An antibody Fv against an Alba-like domain

An arginine near the start of a helix marks this site, offering a binder both a charged side chain and an exposed stretch of backbone. It belongs to the target, a DNA/RNA-binding protein Alba-like domain-containing protein from Coccoidea. The structures here, and every gain or loss in binding, come from computation, and none has been checked by measurement.

The target sequence: MNNYTKGRCEEEVWQKKNLPIPNLPDDFTWMQVSGGSKIRNLLEAAWKEFNENPSIVWSASGLGLNKAITCAEMTKRKFGNLKQETVVCYREIKEYWDPKIEKLDQLVVIREVPAIHIYLSRE

The starting Fv: VH: QVQLVQSGAEVKKPGASVKVSCKASGYDFALYSIGWFRQAPGQGLEWIGDIILILGIPNYNEIFKGKATMTADTSTNTAYMELSSLRSEDTAVYYCSRILFFFDPDYWGQGTLVTVSS VL: DIQMTQRPDSLSASVGDRVTMSCKSSQSLYNDDFGADLLTWYQQKPGQPPKLLIYWGYTRESGVPDRFSGSGSGTDFTFTISSLQPEDIATYYCQNGYNGRRTFGQGTKVEIK

In silico complex, binder last:
Amino acid sequence: MNNYTKGRCEEEVWQKKNLPIPNLPDDFTWMQVSGGSKIRNLLEAAWKEFNENPSIVWSASGLGLNKAITCAEMTKRKFGNLKQETVVCYREIKEYWDPKIEKLDQLVVIREVPAIHIYLSRE
Amino acid sequence: QVQLVQSGAEVKKPGASVKVSCKASGYDFALYSIGWFRQAPGQGLEWIGDIILILGIPNYNEIFKGKATMTADTSTNTAYMELSSLRSEDTAVYYCSRILFFFDPDYWGQGTLVTVSS
Amino acid sequence: DIQMTQRPDSLSASVGDRVTMSCKSSQSLYNDDFGADLLTWYQQKPGQPPKLLIYWGYTRESGVPDRFSGSGSGTDFTFTISSLQPEDIATYYCQNGYNGRRTFGQGTKVEIK
């Protein structure tokens, strides 16, 4: 990209109401996990909420994917006998490239990274 | 429930190879790792390696590189560990275990005794 | 590799006694991704595979009795049985999982007087 400078990146924005898991309840705890997340902190927050509302979705993409799987499995071990629904998919990343030369147009490079949504519920 | 069931005991001569199987059930096999460990009679536990199924990558303890080969078959939910060029000091109980990514072995197989003797 | 040193090698105590043992690592086991020390305690009875009791230094695995506990941080860890029971006769191992590599201590054998 000799004539371009890397600009901003946009991850696909997930919305709680539009998660790709069928038949989600209206009220659930939604945990979004990134590569920088500390697993113990996530679990402490999630498990406190789970005692009051035993419906949770763990969502992650890219570097957070393995952490989300770990958090979901640890949740199943903590509370026992949970129902699980898992959707494996992709998350869209838009990379914007700005021209160094006035006559060139901005380029948008679309990448996909692996993603997961894990729904756990009691009942 | 999570179960790891290993193949039966083996008796081998020095220089032979052995392949131990570990059949998993009760969870999504492809999303976990399988670890392999051994314990010589009266001794402590020794890590052989992990096979990371979600990444498809074996991670060997340096001591066992070239000695152990770990593989898995996700269609049968079975992991395998092969030891080559067996010596008497390879006599041990060999264990498989389930490993959550970023975590430690939680469920263990029953163990497979491999005896290497002339 | 991280060396794990357990003490004592063995101990003998009466039913109801408080039992402690130590595990020292050659370097810190703290992991920023977890926010925790990656130290795990296993119980192994003769003829059986190891059983996970404590992970992340002090977190008790589900179904493990309250008498089992872990403490410590960094390089110095302690495992405690608050009131020894006959079924606790076993060898106890500490294990580190730091950076995806696994090393066990040599074990502490617990016997009843």
């Amino acid at each position: 990209m000799n004539n371009y400078t890397k600009g901003r990146c946009e991850e696909e924005v997930w919305q709680k109401k539009n998660l790709p898991i069928p038949n989600l309840p209206d009220d659930f705890t939604w945990m979004q996990v990134s590569g920088g997340s500390k697993i113990r902190n996530l679990l402490e927050a999630a498990w406190k909420e789970f005692n009051e509302n035993p419906s949770i979705v763990w969502s992650a993409s890219g570097l957070g994917l393995n952490k989300a799987i770990t958090c979901a499995e640890m949740t199943k071990r903590k509370f026992g006998n949970l129902k699980q629904e898992t959707v494996v998919c992709y998350r869209e990343i838009k990379e914007y490239w700005d021209p160094k030369i006035e006559k060139l147009d901005q380029l948008v490079v679309i990448r996909e990274v692996p993603a997961i949504h894990i729904y756990l519920s009691r009942e | 429930q999570v179960q790891l069931v290993q193949s039966g005991a083996e008796v081998k001569k020095p220089g032979a190879s052995v392949k131990v199987s570990c059949k998993a059930s009760g969870y999504d096999f492809a999303l976990y790792s399988i670890g392999w460990f051994r314990q010589a009679p009266g001794q402590g536990l020794e890590w052989i390696g992990d096979i990371i199924l979600i990444l498809g990558i074996p991670n060997y303890n340096e001591i066992f590189k070239g000695k152990a080969t770990m593989t898995a078959d996700t269609s049968t939910n079975t992991a395998y560990m092969e030891l080559s060029s067996l010596r008497s000091e390879d006599t041990a109980v060999y264990y498989c275990s389930r490993i959550l990514f970023f975590f430690d072995p939680d469920y263990w197989g029953q163990g497979t005794l491999v005896t290497v003797s002339s | 590799d991280i060396q794990m040193t357990q003490r004592p090698d063995s101990l003998s105590a009466s039913v109801g006694d408080r039992v402690t043992m130590s595990c020292k690592s050659s370097q810190s086991l703290y992991n920023d991704d977890f926010g925790a020390d990656l130290l795990t305690w296993y119980q192994q009875k003769p003829g059986q595979p190891p059983k996970l009791l404590i992970y992340w230094g002090y977190t008790r695995e589900s179904g493990v009795p309250d008498r089992f506990s872990g403490s410590g941080s960094g390089t110095d860890f302690t495992f405690t049985i608050s009131s020894l029971q006959p079924e606790d006769i076993a060898t106890y191992y500490c294990q580190n999982g730091y950076n995806g590599r696994r090393t066990f201590g040599q074990g502490t054998k617990v016997e009843i007087k």

Numbering is sequential along each chain and follows no antibody scheme. Binder residues are marked heavy or light, and all others are the target's. Each round starts from the incumbent, the best design so far.

The first round puts isoleucine in place of light Phe34, a CDR-L1 residue that rests against Ile39 and makes a main-chain hydrogen bond with Arg40. Binding rises sharply, per the model. The isoleucine still lies against Ile39, and its backbone now bonds to the backbones of both Ile39 and Arg40. A smaller aliphatic side chain probably lets the loop settle against the helix end. This becomes the incumbent.

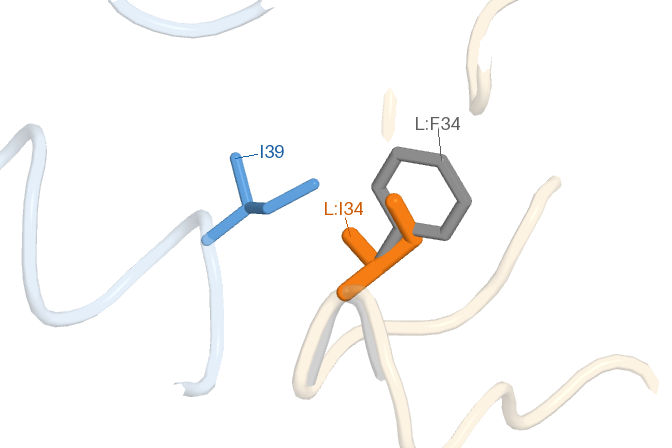
Isoleucine in place of light Phe34 beside Ile39, with the old side chain gray, the new one orange and target residues blue. These views use one predicted model apiece and draw its polar contacts as dashes; a bond that most other predictions lack is treated as absent in the text.

Next come phenylalanine in place of heavy Leu55, in CDR-H2, and proline in place of light Arg102, in CDR-L3. Neither original residue touches the target consistently. Should the pair be adopted, the target is expected to be held more weakly. The new residues make no lasting contact either, and light Ala36 leaves Arg40. Altered loop shape is possible, but the contacts do not say which change is responsible.

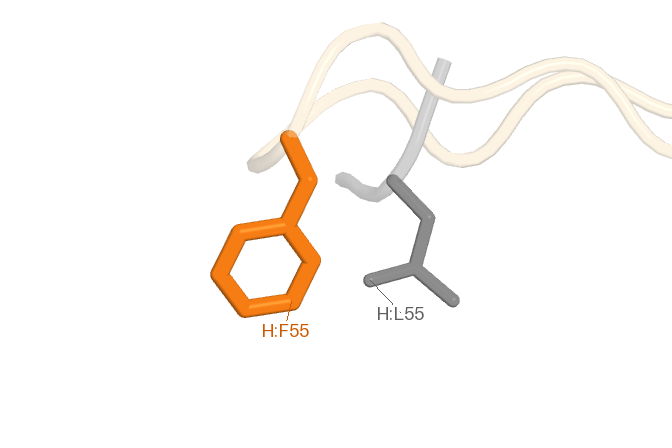
Phenylalanine in place of heavy Leu55, with no target residue near enough to draw.

The third round tries glycine in place of heavy Phe101, which lies against Asn66 from CDR-H3 and has a backbone hydrogen bond with Thr70. For this variant, predicted affinity declines steeply. Glycine only grazes those residues, and light Ile34 and light Trp56 lose their hold on Ile39. Removing the ring seems to loosen the interface with little to compensate.

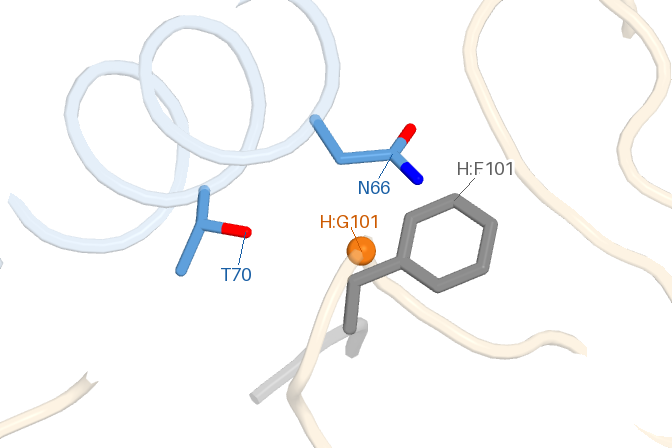
Glycine in place of heavy Phe101, with Asn66 and Thr70.

Then comes glutamate in place of light Tyr58, a CDR-L2 residue that leans on Arg40 and hydrogen-bonds to it. Computed target engagement is comparable to the incumbent's. Glutamate forms a salt bridge with Arg40, but neighbouring light-chain contacts with Ile39 and Arg40 disappear, so gain and loss may cancel. The tyrosine stays.

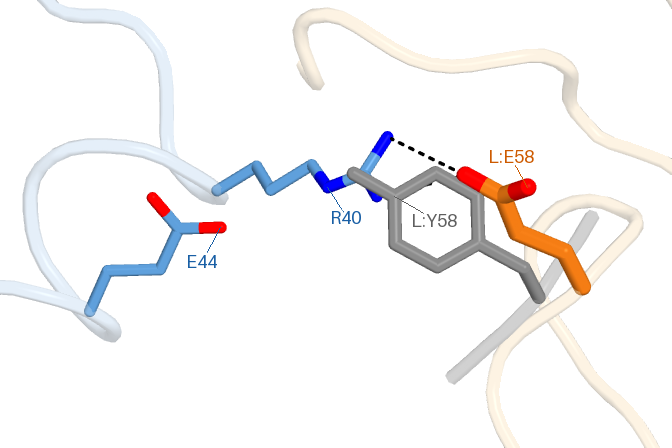
Glutamate in place of light Tyr58, with Arg40 and Glu44.

The fifth round puts tyrosine in place of heavy Phe102, whose ring reaches from CDR-H3 to Ile39, Asn66 and Lys67. Modelled binding drops. Tyrosine keeps those neighbours and adds Thr70, so the contacts alone do not explain the loss. In this pose the hydroxyl may give up water without finding a new partner.

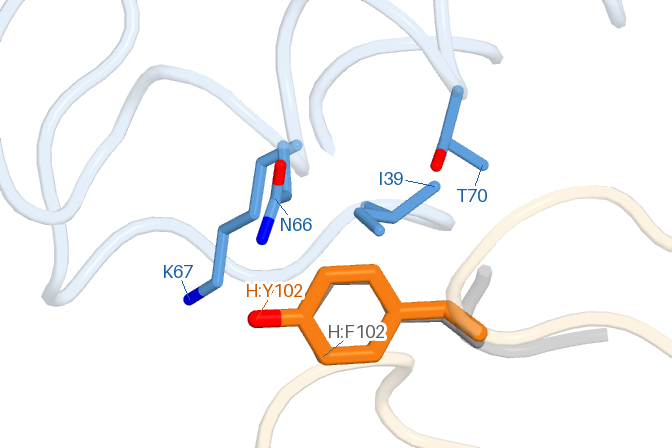
Tyrosine in place of heavy Phe102, among Ile39, Asn66, Lys67 and Thr70.

The sixth round combines arginine in place of heavy Ala30, a CDR-H1 residue with no stable contact, and glycine in place of heavy Phe101, the neighbour of Asn66 and Thr70. Should both be adopted, the target is predicted to be held more tightly. The Fv shifts its pose. The arginine lies against Val88, heavy Leu31 reaches Thr86, and heavy Leu55 meets Gly62 and Leu65, while the glycine just brushes Asn66, Ile69 and Thr70. Heavy Tyr32 lets go of Glu73, and heavy Arg98 moves away from the like charge of Arg77.

The glycine alone was costly, so adding the arginine reverses the result, although the arginine is never tested by itself. Plausibly, losing the ring permits a new seating that the long arginine side chain helps secure. Both changes are carried forward.

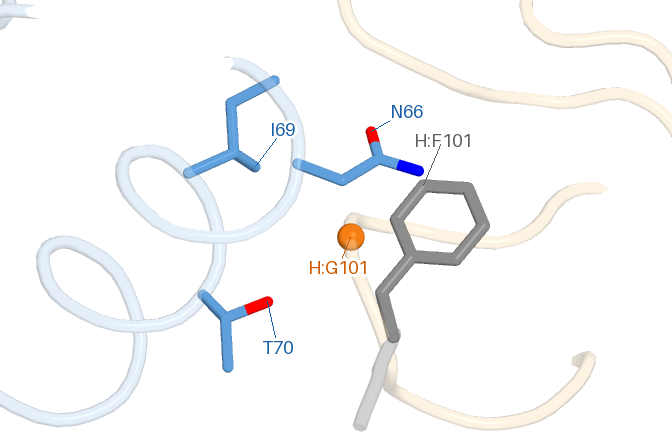
Glycine in place of heavy Phe101, with Asn66, Ile69 and Thr70.

On this incumbent come tyrosine in place of heavy Phe102 and serine in place of light Asn99. The phenylalanine touches Ile39, Asn66, Lys67 and Thr70, while the asparagine, in CDR-L3, has no regular partner. For this variant, predicted affinity holds steady. Tyrosine keeps a backbone hydrogen bond with Thr70 and the rest of the packing, but no longer packs against that threonine, and serine stays clear of the target. The hydroxyl appears to offer no advantage in either pose, and neither change is kept.

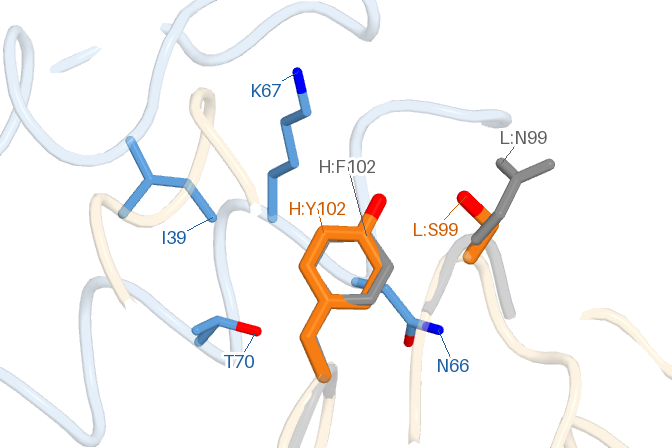
Tyrosine in place of heavy Phe102 and serine in place of light Asn99, with Ile39, Asn66, Lys67 and Thr70.

The eighth round puts isoleucine in place of heavy Leu55, which now covers Gly62, Leu65 and Pro114, and valine in place of light Ile34, which now only skims Ile39 and Arg40. Computed engagement is greatly reduced relative to the incumbent. Heavy Ile55 leaves its patch and heavy Phe102 stops packing against Thr70. Light Val34 makes a main-chain bond with Arg40 as light Asp32 loses one. Branching close to the backbone may keep isoleucine from reaching where leucine does, but the two changes cannot be separated.

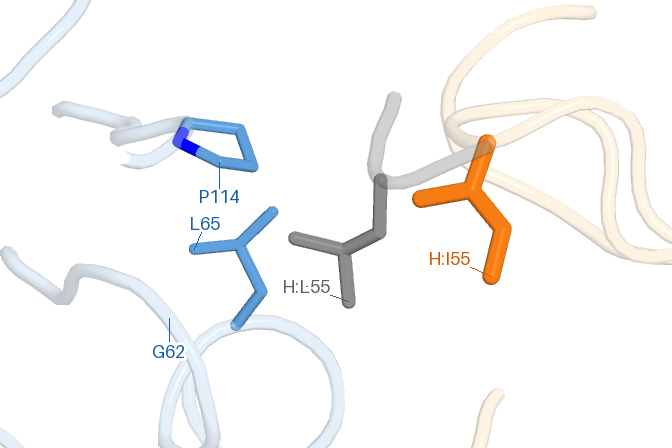
Isoleucine in place of heavy Leu55, with Gly62, Leu65 and Pro114.

Next is phenylalanine in place of heavy Leu100, the CDR-H3 residue seated against Ile69 and Glu73. Binding drops sharply, per the model. The ring touches the same residues, but heavy Leu55 loses Gly62 and heavy Phe102 loses its packing against Thr70. The extra bulk probably props the neighbouring side chains away from the target.

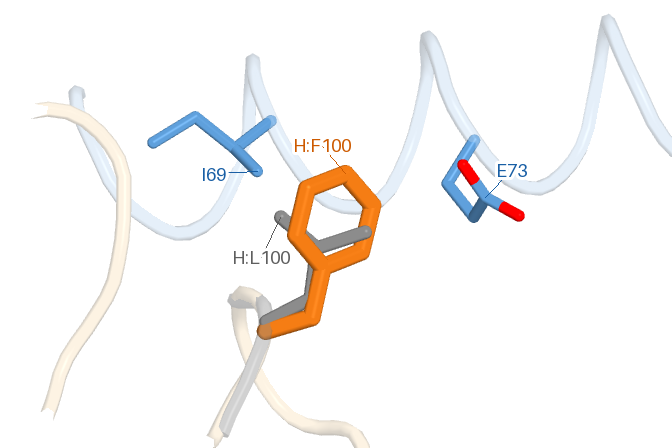
Phenylalanine in place of heavy Leu100, with Ile69 and Glu73.

The tenth round puts glutamine in place of heavy Ile54, which nestles among Leu65, Val88 and Pro114 from CDR-H2. Should it be adopted, the target is expected to be held more weakly. Glutamine finds no lasting partner, the pose shifts, and heavy Arg30, heavy Leu31 and heavy Leu55 lose Val88, Thr86 and Gly62 respectively. A polar amide seems ill suited to this hydrophobic patch, and a new salt bridge from heavy Asp106 to Arg77 does not make up the difference.

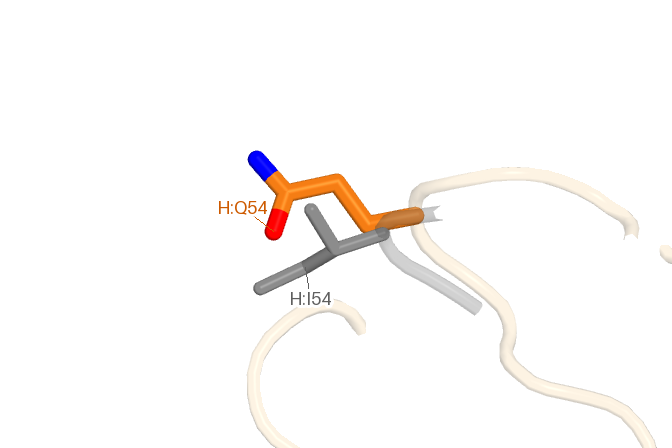
Glutamine in place of heavy Ile54, with the old binder laid onto the new pose and no target residue near enough to draw.

Then comes leucine in place of light Ile34, with its glancing contacts to Ile39 and Arg40. For the leucine variant, predicted affinity is about unchanged. Leucine does pack against Ile39, but in this pose either aliphatic side chain apparently serves. Isoleucine stays.

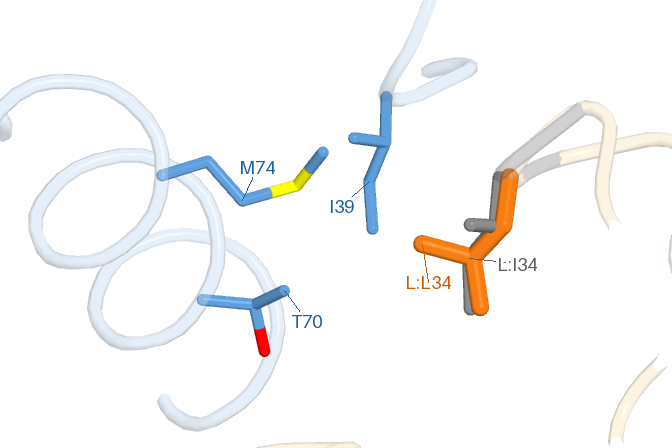
Leucine in place of light Ile34, with Ile39, Thr70 and Met74.

The twelfth round tries aspartate in place of heavy Leu100, the partner of Ile69 and Glu73. Computed engagement falls far below the incumbent's. The variant cannot be placed on the target reliably, so there are no new contacts to read. A likely cause is that aspartate removes the hydrophobic cover from Ile69 and brings a negative charge up to Glu73.

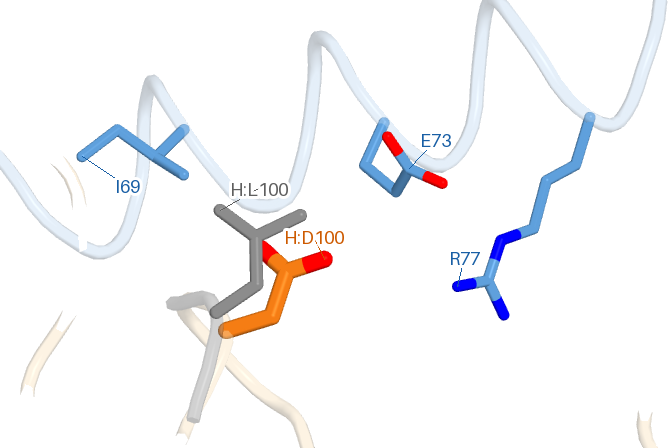
Aspartate in place of heavy Leu100, laid onto the earlier design's pose, with Ile69, Glu73 and Arg77.

Next is valine in place of light Tyr55, a framework residue hydrogen-bonded to Arg77. Modelled binding holds steady. Valine makes no consistent contact, but light Glu61 picks up Arg77 in a salt bridge, which may compensate. The incumbent is retained.

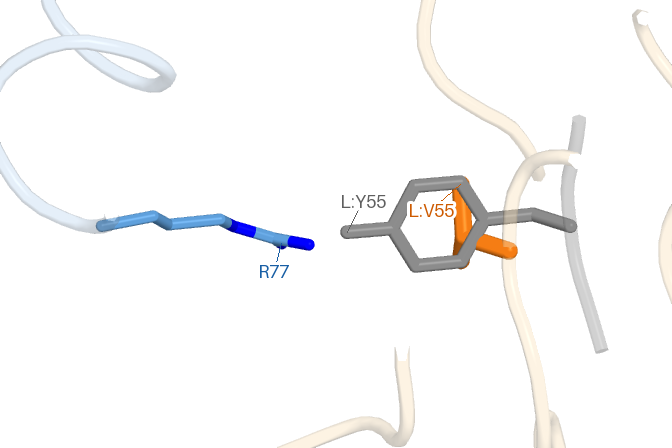
Valine in place of light Tyr55, with Arg77.

The fourteenth round puts glutamate in place of light Asp32, a CDR-L1 residue with salt bridges to Lys38 and Arg40 and a backbone hydrogen bond with Arg40. Should it be adopted, the target is predicted to be held about equally tightly. Glutamate keeps only the hydrogen bond, and light Asp33 loses its main-chain bond with Ile39. The salt bridges may be worth little, as is common where water competes for the charges. Aspartate stays.

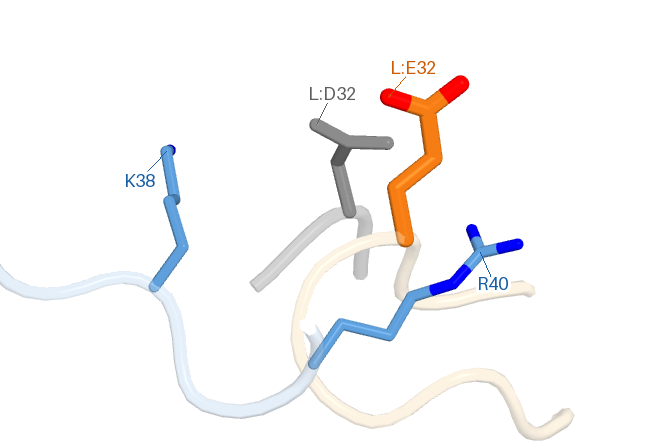
Glutamate in place of light Asp32, with Lys38 and Arg40.

The best design overall is the one from the sixth round, carrying light Ile34, heavy Arg30 and heavy Gly101. It is predicted to bind far better than the starting Fv, and its interface is modelled with confidence.

Its sequence: VH: QVQLVQSGAEVKKPGASVKVSCKASGYDFRLYSIGWFRQAPGQGLEWIGDIILILGIPNYNEIFKGKATMTADTSTNTAYMELSSLRSEDTAVYYCSRILGFFDPDYWGQGTLVTVSS VL: DIQMTQRPDSLSASVGDRVTMSCKSSQSLYNDDIGADLLTWYQQKPGQPPKLLIYWGYTRESGVPDRFSGSGSGTDFTFTISSLQPEDIATYYCQNGYNGRRTFGQGTKVEIK

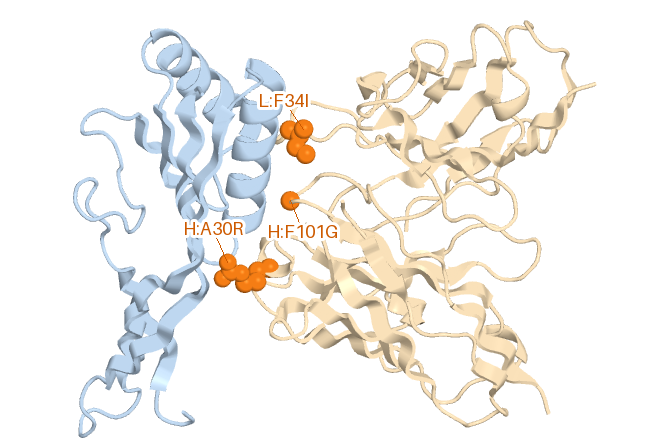
The whole final complex, target pale blue and binder pale orange, with side chains that differ from the start as orange spheres.

The predictions favor a binder that lays well-fitted hydrophobic side chains along the helix from Leu65 to Arg77. Heavy Leu100 covers Ile69 and Glu73, heavy Phe102 sits among Ile39, Asn66, Lys67 and Thr70, and heavy Phe103 spans Thr70 to Arg77, joined at Met74 by light Trp56. Heavy Ile54 and heavy Leu55 supply aliphatic cover around Leu65 and Pro114, in the pose reached when heavy Arg30 accompanies heavy Gly101. At Ile39 and Arg40, the predictions favor backbone hydrogen bonds from CDR-L1, with isoleucine or leucine at light position 34 and light Asp33 also pairing with Lys67. Light positions 32, 55 and 58 look more forgiving. The things to avoid, on these predictions, are an aromatic ring or a negative charge at heavy position 100, a polar side chain at heavy position 54, glycine at heavy position 101 without the accompanying arginine, and possibly branching next to the backbone at heavy position 55.